Designing an antibody Fv against human RBM12

The starting design is an antibody Fv, a pair of heavy and light variable domains, with no reliably predicted position on its target, human RNA-binding protein 12 (RBM12). All structures and outcomes here come from computation, without laboratory measurement.

Target: FCVYLKGLPFEAENKHVIDFFKKLDIVEDSIYIAYGPNGKATGEGFVEFRNEADYKAALCRHKQYMGNRFIQVHPITK

Starting design: VH: QVQLVQSGAEVKKPGASVKVSCKASGYTFTSYYMNWVRQAPRQGLEWMGNIQPSEDETEYAQKFKDRVTMTRDTSTSTVYMELSSLRSEDTAVYYCARSGKDTGDYYFDYWGQGTLVTVSS VL: DIVMTQTPLSLSVTPGQPASISCRSSESLLWDDGETYFYWYLHKPGQPPQLLIYLGSNRASGVPDRFSGSGSGTDFTLKISRVEAEDVGVYYCMQSHKLPYTFGGGTKVEIK

A model of the two together, with the target as the first chain:
């Protein structure tokens, strides 16, 4: 049960992803924040949930704020 | 009908605090953010922050972060905004305004009538 | 913070004539989802502000069709095709693209 994240703030860290999904049972070791070949964050990431109920709740946080920008939360097909 | 009814006007001295209430009716209270926006005399509108009533979560504009507290009472469908360490420049009309939470519609479709807070030196 | 700059500061209009108000943002308000997080409000004397236009160009419920919003990116326009006496007030643009939400400085519309 994984979601794809877009629009992450440039300074986003694992702790910000954990806080954004607070009260949901995330797999903390699964948190991934993507960096480009130049070493700069791309604004993309992934995170896994331990159960389907929390995964569905995570998708409902689409377009909610992390820091000063709202982010996208999408289902992942892979 | 959606209705936001605010508490009455207040007169305060510098250094005091004020707590303004906003009672909501006509919609599911926990499905919307409640925002606070103020307007000082001869000035524009200024967003102060919001509260998410279902989670009791707040977001404050940096300018007010150390002085503002927003709370809510879900049993009465009421939000409160408290501004501390008042100064003369805090003289303003304070509005509550709702915005979308579950829809992500971050604009203010309904506003309270406004509460004048006067801070006299 | 995103700065919202409105022009003109005030506008005096003969009844029945058109009016046009501009707003410029310091950053693009277009998000990856194709939506533009830009709004117009009217603050009439003695009333709270009211929503006129949401997400760039959509009229809010109950807003007459003489009001129209246009623009994208950083440049936005509110047009009133024929100004009426009840249109008097201060018009504000707003963005919700980033926190904090910010408003333009306002455009006062009067009847001459």
């Amino acid at each position: 049960f994984c979601v794809y994240l877009k629009g992450l703030p440039f300074e986003a860290e694992n702790k910000h992803v954990i806080d954004f999904f607070k009260k949901l049972d995330i797999v903390e070791d699964s948190i991934y924040i993507a960096y480009g070949p130049n070493g700069k964050a791309t604004g993309e990431g992934f995170v896994e949930f331990r159960n389907e109920a929390d995964y569905k709740a995570a998708l409902c946080r689409h377009k909610q704020y992390m820091g000063n920008r709202f982010i996208q939360v999408h289902p992942i097909t892979k | 009908q959606v209705q936001l009814v605010q508490s009455g006007a207040e007169v305060k001295k510098p250094g005091a605090s004020v707590k303004v209430s906003c009672k909501a009716s006509g919609y599911t209270f926990t499905s919307y953010y409640m925002n606070w926006v103020r307007q000082a005399p001869r000035q524009g509108l200024e967003w102060m922050g919001n509260i998410q009533p279902s989670e009791d979560e707040t977001e404050y504009a940096q300018k007010f972060k150390d002085r503002v507290t927003m709370t809510r009472d879900t049993s009465t469908s009421t939000v409160y905004m408290e501004l501390s360490s008042l100064r003369s420049e805090d003289t303003a009309v304070y509005y509550c305004a709702r915005s979308g939470k579950d829809t992500g519609d971050y604009y203010f479709d309904y506003w309270g009538q406004g509460t004048l807070v006067t801070v006299s030196s | 913070d995103i700065v919202m700059t409105q022009t003109p500061l005030s506008l005096s209009v003969t009844p029945g004539q058109p009016a046009s108000i501009s707003c410029r943002s310091s950053e693009s308000l277009l998000w990856d989802d194709g939506e533009t997080y830009f709004y117009w409000y009217l603050h009439k004397p003695g009333q709270p502000p009211q929503l006129l236009i949401y997400l760039g160009s959509n009229r809010a419920s109950g807003v007459p069709d003489r009001f129209s919003g246009s623009g994208s990116g950083t440049d936005f326009t509110l047009k009133i095709s024929r100004v009426e006496a009840e249109d008097v007030g201060v018009y504000y643009c707003m963005q919700s693209h980033k926190l904090p939400y910010t408003f333009g400085g306002g455009t006062k519309v009067e009847i001459k």

Residues are numbered sequentially along each chain, not by an antibody scheme. Binder residues are marked heavy or light, and each candidate is built on the incumbent, the best design so far.

1. What would you expect from heavy N50I + light D32F + light K98E? Prediction: probably weaker binding. These replacements lie in CDR-H2, CDR-L1 and CDR-L3, respectively. Neither design is placed with confidence, so contacts cannot explain the result, and the starting design stays.

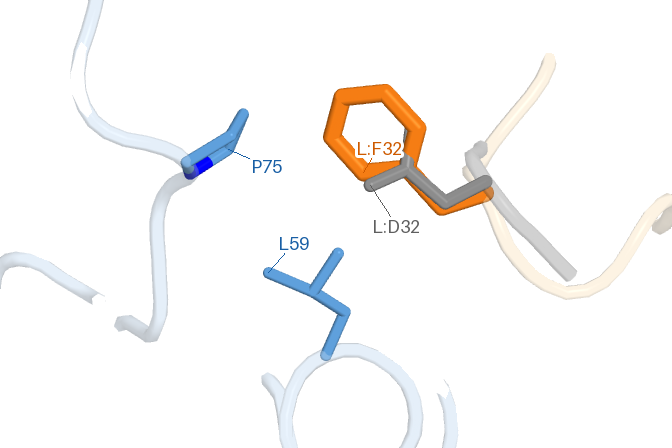
Light D32F near target L59 and P75, with the old binder laid onto the new pose, the old side chain gray, the new one orange and target residues blue. Each close-up shows one of several predicted models, with close polar atoms joined by dashes; the text counts only contacts that most of the models share.

2. Which binds more tightly, heavy T103S or the incumbent? Prediction: neither; they look equivalent. This CDR-H3 replacement removes a methyl group and keeps the hydroxyl. The binder still has no dependable pose, and the replacement is set aside.

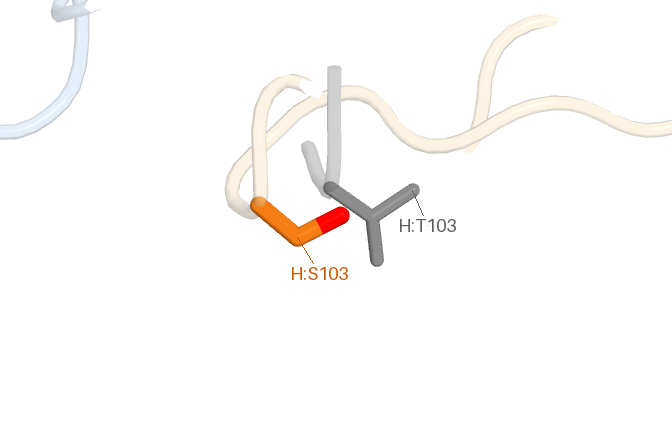
Heavy T103S, with no target residue close enough to draw.

3. Should heavy N50M + light W31Y + light K98E count as a downgrade? Prediction: no, an upgrade. A credible pose now appears. Heavy M50 rests against target Y65, while light Y31 lies against target F70 and Q72 and hydrogen-bonds to the F70 backbone. Light E98 only grazes target N68 and R69, although an acid plausibly suits that arginine better than lysine does. No single replacement can take the credit, and all three carry forward.

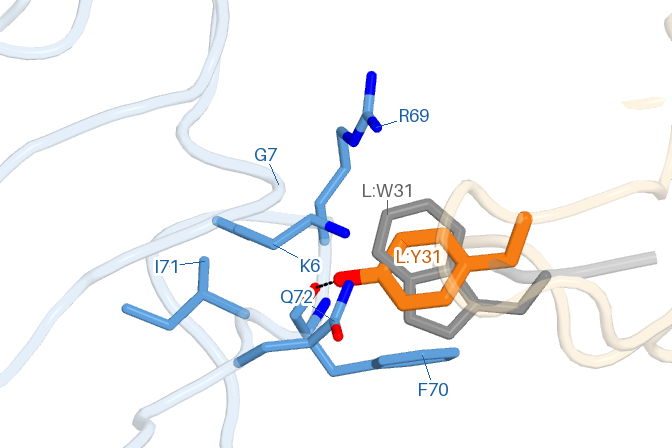
Light W31Y among target K6, G7, R69, F70, I71 and Q72.

4. Does light Y31W + light D33E + light E98K bind more tightly than the incumbent? Prediction: no; binding is far weaker. In the incumbent, light Y31 bonds to the target F70 backbone, its CDR-L1 neighbour D33 forms a salt bridge with target K63, and light E98 sits near target R69. With two replacements undone and the aspartate lengthened, the pose becomes uncertain, obscuring which change matters most. The incumbent stays.

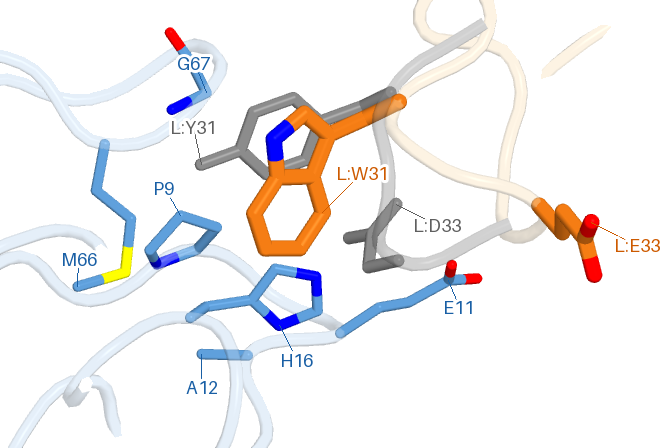
Light Y31W + light D33E near target P9, E11, H16 and M66, with the old binder laid onto the new pose.

5. How would light H97W + light Y101F change engagement with the target? Prediction: it stays about the same. In CDR-L3, light H97 only brushes target F70, whereas W97 leans on target R69 and bonds to it through its own backbone. Light F101 keeps the ring contact with target Y65 but lacks the hydroxyl that bonded to it. Elsewhere, light Y31 trades its bond to the target F70 backbone for one to Q72, among other shifts. Gains and losses may cancel, and neither replacement is kept.

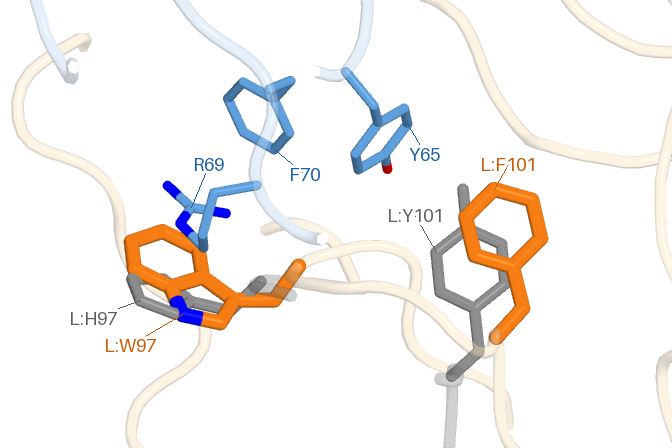
Light H97W + light Y101F beside target Y65, R69 and F70.

6. What would you expect from light H97W + light E98L? Prediction: weaker binding. Light W97 again meets target R69, and light L98 fits against target N68 and R69, which the glutamate only skimmed. The added contact may not repay the loss of a negative charge near arginine, though this pair does not isolate that effect. The incumbent stays.

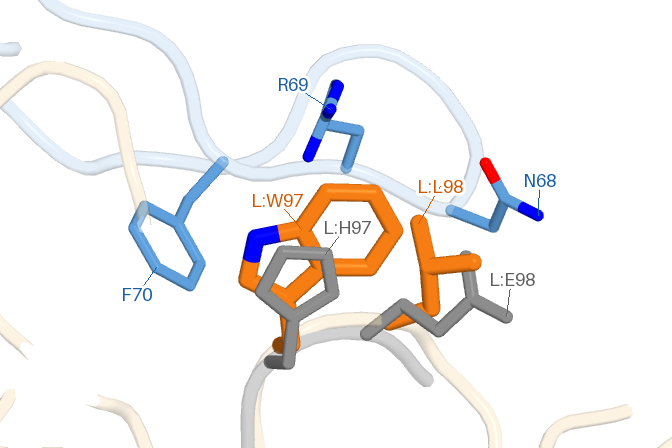
Light H97W + light E98L beside target N68, R69 and F70.

7. Which binds more tightly, light D33K or the incumbent? Prediction: the incumbent, by a wide margin. Light D33 pairs with target K63, and this replacement alone leaves the binder without a reliable pose. The likely reason is that lysine removes the salt bridge and brings two positive charges together. The aspartate stays.

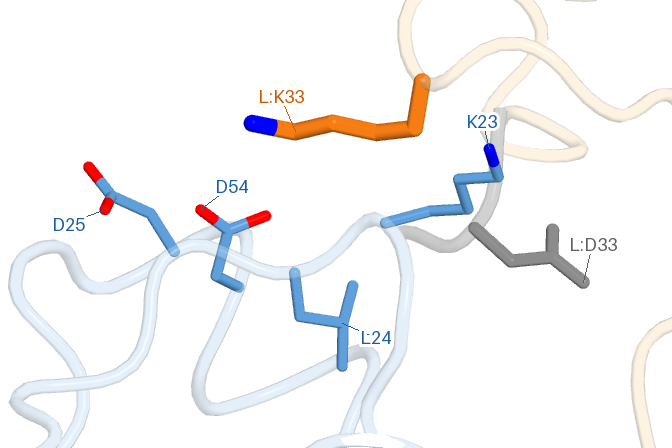
Light D33K near target K23, L24, D25 and D54, with the old binder laid onto the new pose.

8. Should heavy K101W + light H97I count as a downgrade? Prediction: no, an upgrade. In CDR-H3, heavy K101 hardly reaches target Q64, but W101 lies against it and hydrogen-bonds to it through both backbone and side chain. Light I97 exchanges a faint contact with target F70 for packing against R69. A broad ring and a branched hydrocarbon may suit the stems of these long polar side chains. Both replacements carry forward, their separate shares unknown.

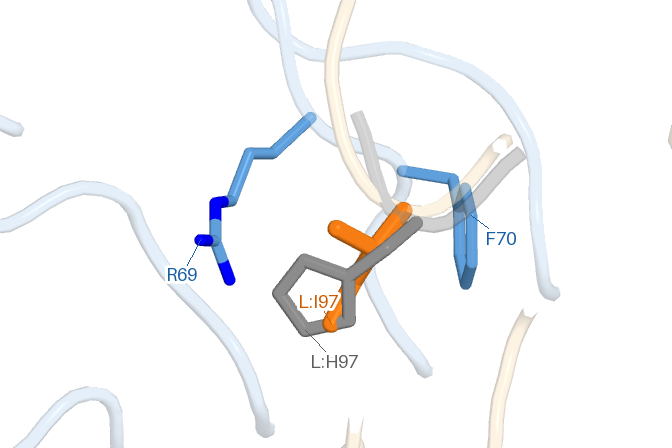
Light H97I beside target R69 and F70.

9. Does heavy E59K + heavy Y106L bind more tightly than the incumbent? Prediction: no; binding is weaker. In CDR-H2, heavy E59 has no lasting contact, while K59 bonds to the target G67 backbone. In CDR-H3, heavy L106 still meets target F70 but loses the tyrosine's contact with target Y65 and its bond to the K63 backbone. Heavy W101 also loses its backbone bond to target Q64. These losses seem to outweigh the gains, which include a salt bridge from heavy E55 to target K23. Neither replacement is kept.

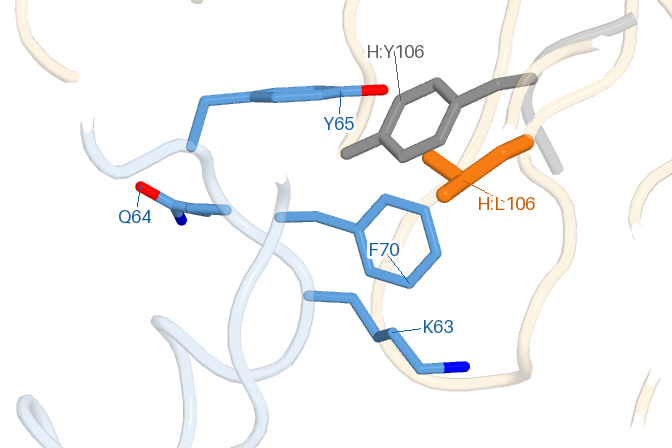
Heavy Y106L among target K63, Q64, Y65 and F70.

10. How would light Y31M + light D33Y change engagement? Prediction: it weakens greatly. Methionine lacks the ring and hydroxyl that light Y31 presents to target F70, and tyrosine cannot reproduce the salt bridge from light D33 to target K63. Losing both anchors may explain why no trustworthy pose remains. The incumbent stays.

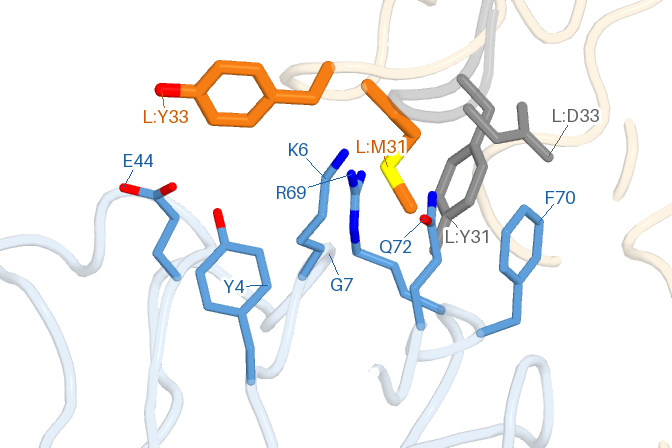
Light Y31M + light D33Y near target K6, G7, R69, F70 and Q72.

11. What would you expect from heavy E59R + light D32T? Prediction: stronger binding. Where glutamate made no steady contact, heavy R59 lies against target Y65 and bonds to the G67 backbone. Light D32 only skirted target K6, G7 and Q72, whereas T32 hydrogen-bonds to Q72 and, through its own backbone, to K6. Arginine's reach and threonine's hydroxyl could each contribute, and both carry forward.

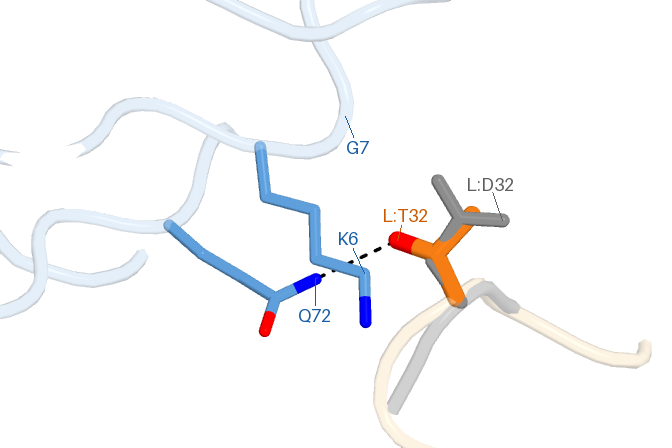
Light D32T beside target K6, G7 and Q72.

12. Which binds more tightly, heavy M50Y + heavy G104Y + light D33T or the incumbent? Prediction: the incumbent, by far. Beforehand, heavy M50 meets target Y65, the backbone of heavy G104 in CDR-H3 bonds to target K63, and light D33 is by now only in glancing contact with target K63 and Q72. Afterwards, the binder cannot be placed reliably. The new rings may crowd the interface, and the lost charge may matter too. None of these replacements is kept.

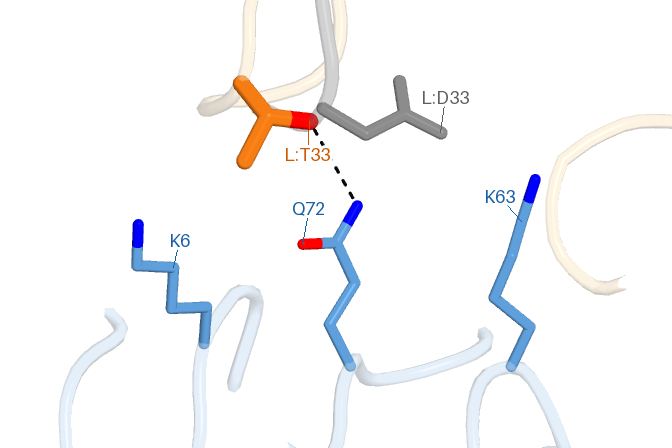
Light D33T beside target K6, K63 and Q72.

13. Should heavy Y33V + light S96F count as a downgrade? Prediction: yes, a large one. In CDR-H1, heavy Y33 rests on target Y65, while valine makes no steady contact. In CDR-L3, light F96 only brushes target Y65 and F70, as serine did. Heavy W101 gains contact with target C60 but loses its whole hold on Q64, suggesting that the disturbance spreads to CDR-H3. The incumbent stays.

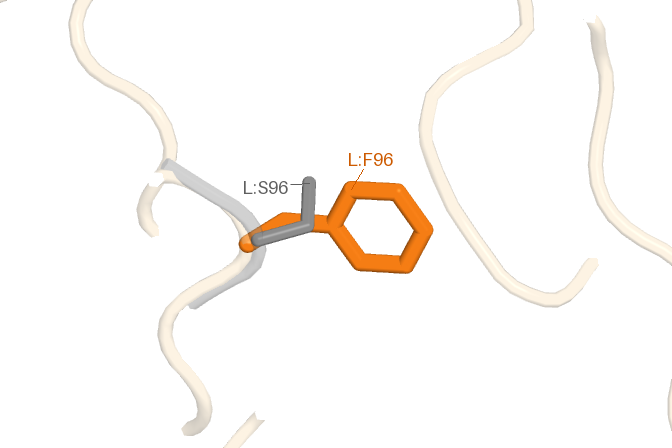
Light S96F, with no target residue close enough to draw.

14. Does heavy Y33H + heavy R59I bind more tightly than the incumbent? Prediction: no; binding is essentially unchanged. Heavy H33 gives up contact with target Y65, while heavy I59 keeps it but loses the bond to the target G67 backbone. Light E98 gains packing against target R69 as heavy W101 loses packing against target Q64. The contacts do not fully explain the tie, and the incumbent stays.

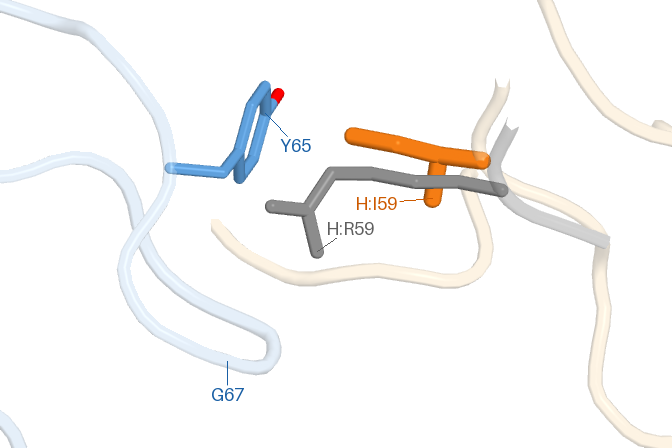
Heavy R59I beside target Y65 and G67.

The best design overall is candidate 11, which has a confidently modelled interface and is predicted to bind far better than the start. It carries heavy N50M + E59R + K101W and light W31Y + D32T + H97I + K98E.

Final design: VH: QVQLVQSGAEVKKPGASVKVSCKASGYTFTSYYMNWVRQAPRQGLEWMGMIQPSEDETRYAQKFKDRVTMTRDTSTSTVYMELSSLRSEDTAVYYCARSGWDTGDYYFDYWGQGTLVTVSS VL: DIVMTQTPLSLSVTPGQPASISCRSSESLLYTDGETYFYWYLHKPGQPPQLLIYLGSNRASGVPDRFSGSGSGTDFTLKISRVEAEDVGVYYCMQSIELPYTFGGGTKVEIK

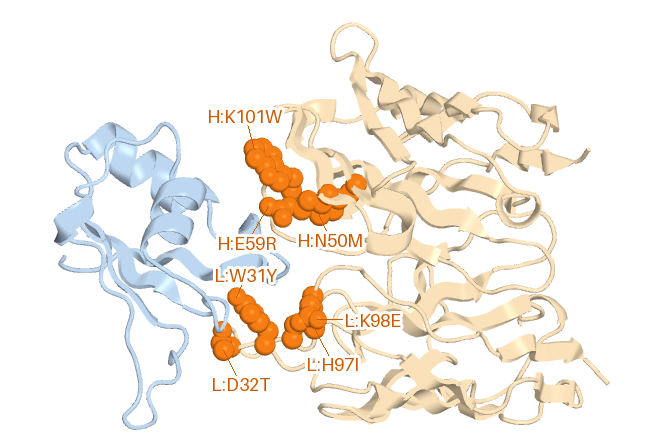
The whole final complex, with the target pale blue, the binder pale orange and side chains that differ from the start as orange spheres.

The predictions favor a binder that surrounds target Y65 and F70 with rings and hydrocarbon while bonding to their polar neighbours. Heavy M50, light L99 and light Y101 meet target Y65, light Y31 and Y37 meet target F70, and heavy Y106 spans both. Tyrosine appears to suit light 31 and heavy 106 because it can both pack and bond to the target backbone. Heavy Y33 and R59 also touch target Y65, but tolerate a joint change to histidine and isoleucine.

Around this core, the favored design offers tryptophan at heavy 101 for target Q64, glycine at heavy 104 for target K63, and threonine at light 32 for target K6 and Q72. Acids face the target's positive charges: light E98 pairs with R69, heavy E55 pairs with K23, and light D33 lies near K63.

The clearest thing to avoid is a positive charge at light 33, and every candidate that replaces this aspartate fares far worse. With less certainty, because the replacements come in groups, the predictions also disfavor losing the acid at light 98, replacing tyrosine at light 31 or heavy 106, shrinking heavy 33 to valine, and placing bulky rings at heavy 50, heavy 104 or light 96.